A protein surface that mixes acidic side chains, greasy patches and stretches of backbone poses an awkward chemical problem: a binder has to displace water from it without leaving buried polar groups short of partners. Here that surface belongs to a cytochrome c from an uncultured Thiotrichaceae bacterium, and the binder is a nanobody. Every structure and binding outcome below comes from computation, and none has been measured.

The target: MMKIWKILLATLLLLPGYAGAESEPATNEENEAMTISLDSPYDFDETVQTLRSVIEAHNFRTFPDRFLEQGLIDELSVNQRQLSIRFCNFNKLYEALKMEPRLGVLLPCAITVMENEDGDVKLVTANIKAMSRLFDNDQISDLMTELQDSYEAILEEVTF

The starting nanobody: QVQLVESGGGLVQAGGSLRLSCAASGSTSGIYNMGWYRQAPGKQREVVATSSSSGSTKYADSVKGRFTISRDNDKNTVDLQMNNLKPEDTADYYCRASKLLPSGDSDTYWGQGTQVTVSS

Folding the sequences together gives this model.
């Protein structure tokens, strides 16, 4: 395979050499997803039922969020099913907020179950590990990784 | 972008065995679930068995103890060993795979199906 890049450097009188000691691939240029969405092989009602059970089995407490769902129906006449299940572990939430109070804009996390017009069901959650990097706070890194791993484990268990 | 190819279907007497195989090809990086589904004439498609990339397995109650799903992540294959087959197992069997994209979205792919007929 011809290395045109090296040939151009050799045949041009002066290519501005980038003087970086390392031309590392810019892994920071990777598009880290801010949300994660998985397809459910089950219908909406079964997916929601399983999701509640799996969340509780992972030692999280769920909260009802009927007002958002009802508001979509009442205000917009949207016939598409959507339900957000909010959940937390209060000890981990308190620990996180002590280390980084700005996490209150991301926590407690929710998993949203959606059914489209064709009956396809998806689950969506935030990538809180990725989003929390915006705070530039190394103290929360391990906890955010642990929580994100738990959320992804829940999603995988519900959708296989 | 992902192609799924099933094989191993056919006609078998009740009490017999069959092994279905499914091979994934194309852009297979990010496949997190593979599984087998079936659809009998006039019925809705149903989950038979699933396997996660970590090796967890799940079975429909009607096939537990008789069917075994196995997955080879290096070859991107998922097999279904079907033992002690019954006439009610007669169906088209489909391979399904779900792939997580770098965008955070998922895509689901289906094979064309392989027919299994169990005679009494």
């Amino acid at each position: 395979m011809m290395k045109i890049w090296k040939i151009l450097l050799a045949t041009l009188l002066l290519l501005p050499g980038y003087a970086g000691a390392e031309s590392e691939p810019a892994t920071n240029e990777e598009n880290e997803a801010m949300t994660i969405s998985l397809d459910s092989p089950y219908d909406f009602d079964e997916t929601v039922q399983t999701l509640r059970s799996v969340i509780e089995a992972h030692n999280f407490r769920t909260f009802p969020d009927r007002f958002l769902e009802q508001g979509l129906i009442d205000e917009l006449s949207v016939n598409q099913r959507q339900l957000s299940i909010r959940f937390c572990n209060f000890n981990k939430l308190y620990e996180a907020l002590k280390m980084e109070p700005r996490l209150g804009v991301l926590l407690p996390c929710a998993i949203t179950v959606m059914e489209n017009e064709d009956g396809d069901v998806k689950l969506v959650t935030a990538n809180i590990k990725a989003m929390s990097r915006l705070f530039d706070n190394d103290q929360i890194s391990d906890l955010m990784t642990e929580l994100q791993d738990s959320y992804e484990a829940i999603l995988e268990e519900v959708t296989f | 972008q992902v192609q799924l190819v099933e094989s191993g279907g056919g006609l078998v007497q009740a009490g017999g065995s069959l092994r279905l195989s499914c091979a994934a090809s194309g852009s297979t990086s990010g496949i997190y679930n593979m599984g087998w589904y079936r659809q009998a004439p006039g019925k809705q498609r149903e989950v038979v068995a699933t396997s996660s990339s970590s090796g967890s397995t799940k079975y429909a109650d009607s096939v537990k103890g008789r069917f075994t799903i196995s997955r080879d992540n290096d070859k991107n294959t998922v097999d279904l060993q079907m033992n002690n087959l019954k006439p009610e197992d007669t169906a088209d069997y489909y391979c399904r795979a779900s792939k997580l994209l770098p965008s955070g979205d998922s895509d689901t792919y289906w094979g064309q199906g392989t027919q299994v007929t169990v005679s009494s």

Residues are numbered sequentially along each chain, not by an antibody scheme. Each variant is built on and compared with the working design, the best one so far.

Is the Ser53Tyr plus Ser56Tyr variant predicted to bind more strongly?

Result: No, it appears to bind far more weakly. In the binder's CDR2 loop, Ser53 grazes target Glu156 and Ser56 rests against target Phe160. With two tyrosines, no reliable pose emerges. Crowding is plausible, but neither swap can be blamed alone.

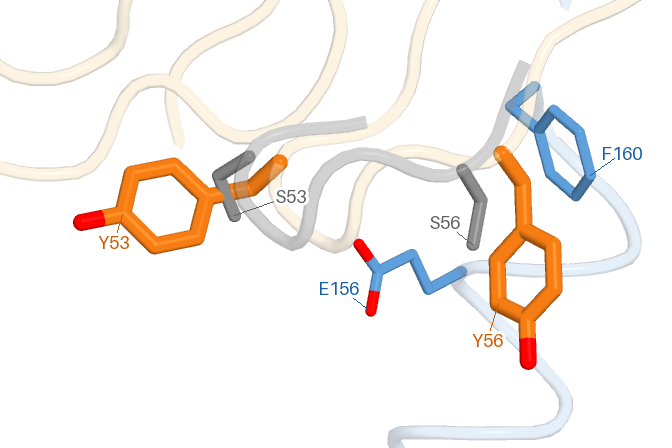
Ser53Tyr and Ser56Tyr near target Glu156 and Phe160, with old side chains gray, new ones orange and target residues blue. Here and below, any dashes link polar atoms that lie close in one sampled model; the description keeps to bonds found in a majority of the models.

Does Ser52Gly make the nanobody bind more tightly or more loosely?

Result: More tightly, by prediction. This CDR2 serine brushes target Glu156 and Phe160. Glycine keeps only the faint touch on Phe160, and binder Lys58 loses its hydrogen bond to target Tyr42. The contacts don't explain the gain, though glycine's flexible backbone may let the loop settle more comfortably. Gly52 joins the working design.

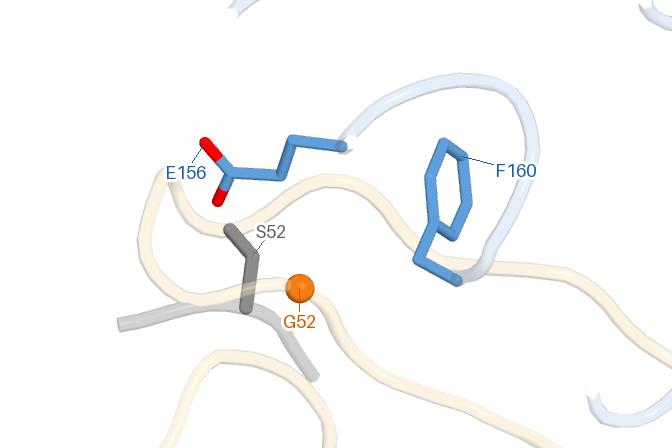
Ser52Gly beside target Glu156 and Phe160.

True or false: Gly52Tyr with Ser53Ile strengthens binding?

Result: False; predicted binding gets much weaker. In the working design, Gly52 lies near target Phe160 and Ser53 now hydrogen-bonds to target Glu156. The variant cannot be placed with confidence. Isoleucine's side chain cannot make that bond, and tyrosine may not fit where glycine sits.

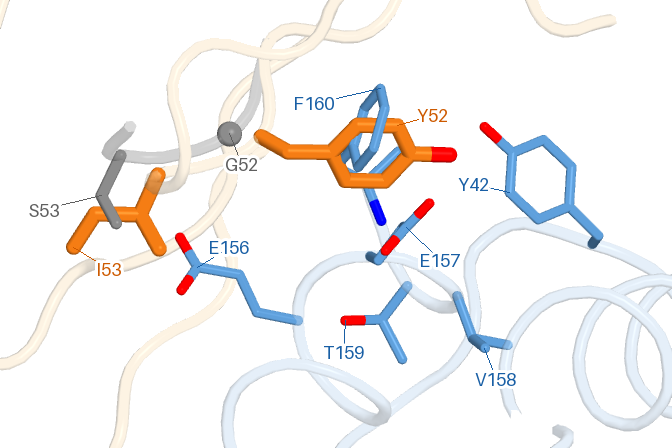
Gly52Tyr and Ser53Ile laid onto the earlier pose, with target Tyr42 and Glu156 through Phe160.

After Gly52Pro, does the binder attach better than before?

Result: No, it is expected to attach far less well. There is only a light touch on target Phe160 to lose, yet no convincing pose remains. Proline restricts the backbone, which suggests that loop shape matters more here than direct contact.

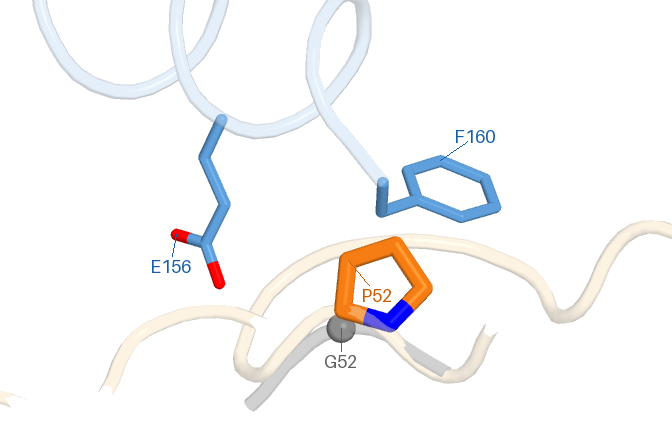
Gly52Pro laid onto the earlier pose, near target Glu156 and Phe160.

Is the Lys58Arg plus Leu100Arg variant predicted to bind more strongly?

Result: Yes, it appears to. In CDR2, Lys58 lies against target Tyr42 and Phe160 and forms a salt bridge with Glu46. Arginine keeps both aromatic contacts and trades the bridge for a hydrogen bond to Tyr42. In CDR3, Arg100 preserves leucine's contact with target Leu38 and adds salt bridges to Glu152 and Glu156, as suits a long chain with a positive tip.

Elsewhere, binder Thr50 gains contact with target Pro41, and binder Ser106 bonds to the backbone of target Asp39. The two swaps cannot be credited separately, and both carry forward.

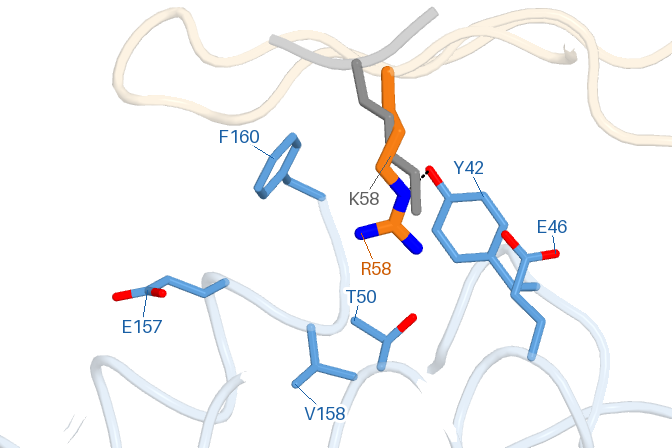
Lys58Arg among target Tyr42, Glu46, Thr50, Glu157, Val158 and Phe160.

Do Tyr32Asn and Gly104Gln together tighten or loosen binding?

Result: They loosen it greatly in the prediction. In the working design, Tyr32 of CDR1 leans on target Leu38 and bonds to the backbone of Asp39, while Gly104 of CDR3 pairs backbone to backbone with target Ser37. The variant has no dependable pose. Losing the ring, disturbing the pairing, or both could be responsible.

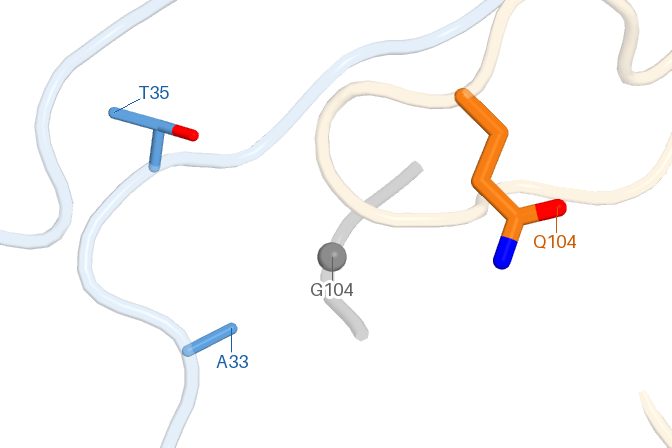
Gly104Gln laid onto the earlier pose, near target Ala33 and Thr35.

True or false: Ser98Ala strengthens binding?

Result: False; computed binding gets far weaker. Ser98 in CDR3 only skims target Asp39, and alanine makes no lasting contact. Binder Asn33 and Tyr37 lose hydrogen bonds to the target backbone at Thr159 and Pro41, and binder Thr50 leaves Pro41. New bonds from the backbones of binder Ser106 and Thr108 to target Lys122 and Asp39 evidently don't compensate. The serine hydroxyl may help organize the loop.

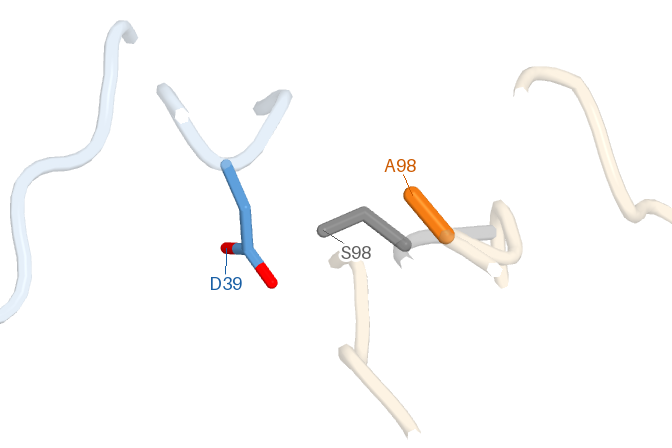
Ser98Ala beside target Asp39.

After Thr57Ser, does the binder attach better?

Result: No, it is predicted to attach about as before. Either residue at this CDR2 position just brushes target Phe160, so threonine's extra methyl seems to matter little. The working design keeps Thr57.

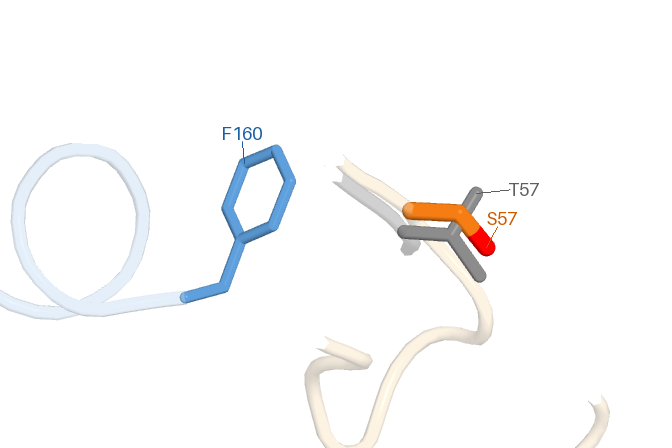
Thr57Ser beside target Phe160.

Is the Ser106Tyr variant predicted to bind more strongly?

Result: Yes, it appears stronger. Ser106 in CDR3 hydrogen-bonds to target Ser37 and Asp39 and touches Leu38, all on one strand. Tyrosine gives up those bonds but spans strand and helix, lying against Ile36, Leu38 and Glu156 and hydrogen-bonding to Glu156. A ring with a polar tip plausibly suits this mixed patch.

The pose shifts too. Binder Tyr32 moves from target Leu38 and Asp39 to Glu156 and Thr159, binder Arg58 gains a bond to the target backbone at Phe160, and binder Tyr37 loses one at Pro41. Tyr106 is kept.

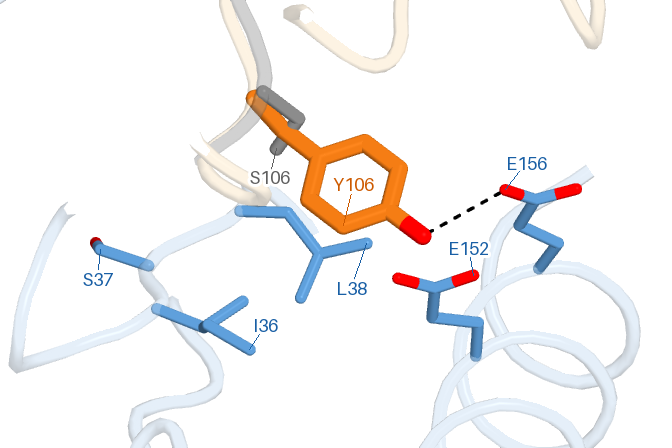
Ser106Tyr with target Ile36, Ser37, Leu38, Glu152 and Glu156, the old binder laid onto the new pose.

Does the Tyr106Trp variant bind more tightly or more loosely?

Result: More loosely, as modelled. The binder adopts a different pose, with tryptophan against target Ala153 and Glu156. Tyrosine's contacts with Ile36 and Leu38 are gone, along with its hydrogen bond to Glu156. A larger ring appears to be no substitute for that fit.

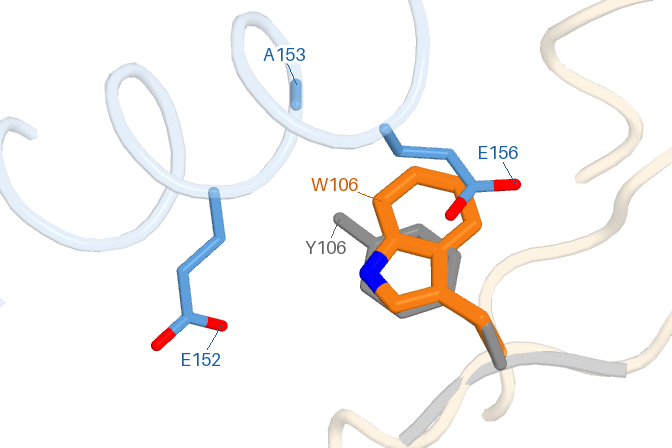
Tyr106Trp with target Glu152, Ala153 and Glu156, the old binder laid onto the new pose.

True or false: Tyr32Leu with Ser103Trp strengthens binding?

Result: False; predicted binding falls sharply. Leu32 still touches target Glu156 but lacks tyrosine's hydrogen bond to Thr159. In CDR3, Trp103 keeps serine's backbone pairing with target Ala33 but loses its contact with Glu32. Binder Arg58, Arg100 and Asp105 also shed contacts, while Arg96 and Thr108 gain packing. Either swap could drive the decline.

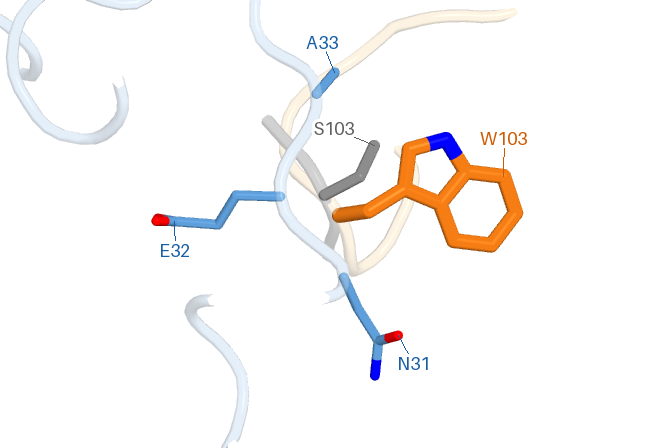
Ser103Trp beside target Asn31, Glu32 and Ala33.

After Arg100Trp and Asp105Leu, does the binder attach better?

Result: No, it is computed to attach much less well. In the working design, Arg100 touches target Glu152 and forms a salt bridge with Glu156, while Asp105, also in CDR3, meets target Ala33 and bonds to the backbone of Ser37. The variant finds no trustworthy pose, perhaps because greasy side chains cannot replace those polar links.

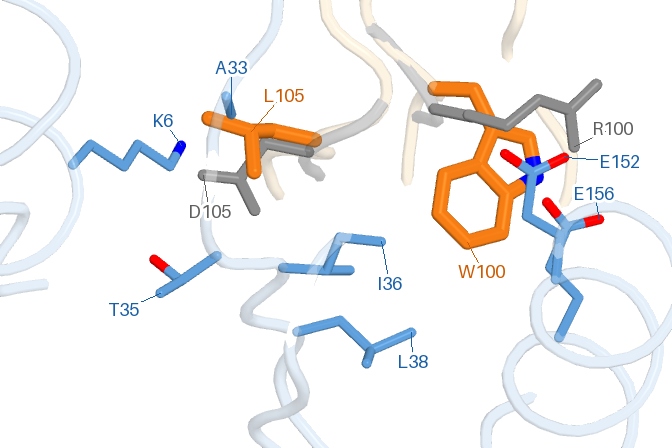
Arg100Trp and Asp105Leu laid onto the earlier pose, with target residues including Ala33, Leu38, Glu152 and Glu156.

Is the Asn33Thr plus Ser53Arg variant predicted to bind more strongly?

Result: Yes, binding appears to improve. Binder Ser53 has no steady target contact by this stage, whereas arginine reaches target Glu156 to form a salt bridge. In CDR1, Thr33 stays against target Phe160 but drops asparagine's bond to the Thr159 backbone. Binder Tyr32 and Arg96 gain contacts with target Phe160 and Pro41, respectively. The charge pair is an appealing explanation, though neither swap is tested alone. Both enter the working design.

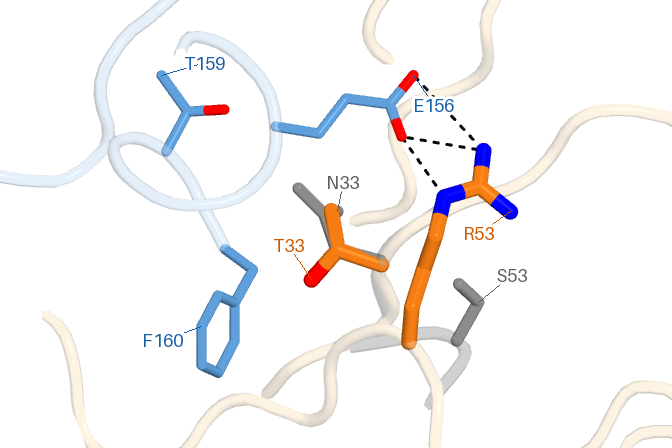
Asn33Thr and Ser53Arg near target Glu156, Thr159 and Phe160.

With Arg96Ala and Tyr106Leu, is binding tighter or looser?

Result: Far looser, the prediction says. Arg96 in CDR3 bonds to the backbone of target Asp39 and rests on Pro41; alanine, in a changed pose, merely grazes Phe160. Leu106 touches target Glu156 without tyrosine's hydrogen bond or strand contacts. Both losses may contribute.

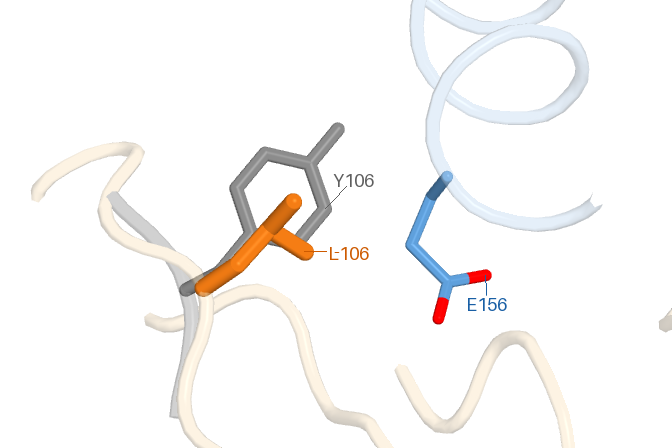
Tyr106Leu beside target Glu156, the old binder laid onto the new pose.

True or false: Tyr106Asn strengthens binding?

Result: False; modelled binding gets weaker. Asparagine behaves much like the original serine, bonding to the target backbone at Ser37 and Asp39 and touching Leu38, but missing Ile36 and Glu156. Other contacts reshuffle, with binder Tyr32 leaving target Phe160 and binder Arg58 regaining its bond to target Tyr42. Spanning strand and helix again seems more valuable than holding the strand alone.

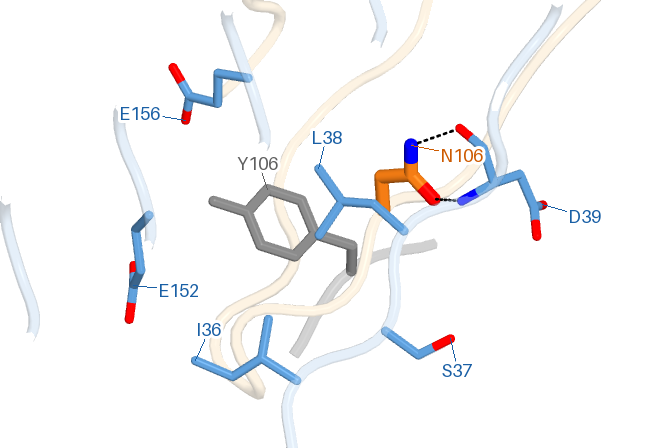
Tyr106Asn with target Ile36 through Asp39, Glu152 and Glu156.

The best design overall carries Asn33Thr, Ser52Gly, Ser53Arg, Lys58Arg, Leu100Arg and Ser106Tyr. It is predicted to bind far better than the start, with a confidently modelled interface.

Its sequence: QVQLVESGGGLVQAGGSLRLSCAASGSTSGIYTMGWYRQAPGKQREVVATSGRSGSTRYADSVKGRFTISRDNDKNTVDLQMNNLKPEDTADYYCRASKRLPSGDYDTYWGQGTQVTVSS

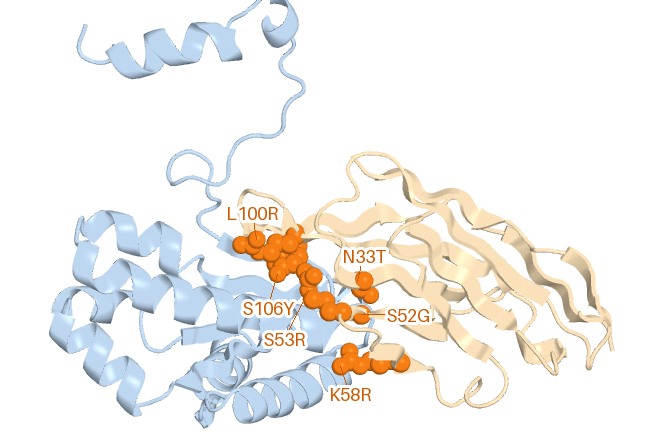
The final complex, with the target pale blue, the binder pale orange and side chains that differ from the start as orange spheres.

So what does this target want? The predictions favor tyrosine at binder position 106, joining target Ile36 and Leu38 to Glu156, over serine, asparagine or tryptophan. They also favor designs with arginines at 53 and 100, facing target Glu156 and Glu152, and at 58, bonding to the backbone at the end of the target chain, although each arrives with a second swap. Binder Tyr32, Thr33, Thr50, Ser56 and Arg58 gather around target Phe160. Binder Tyr37, Val47 and Arg96 cover target Pro41 and Tyr42, while Ser103, Asp105 and Thr108 supply hydrogen bonds to target Ala33, Ser37 and Asp39.

Lightly touching positions count too: the predictions favor glycine at binder position 52 and serine at 98, and strongly disfavor proline and alanine there, respectively. On the less specific evidence of paired swaps, they also discourage loading CDR2 with bulky hydrophobic residues, removing the ring of Tyr32, or trading CDR3's polar contacts for greasy ones.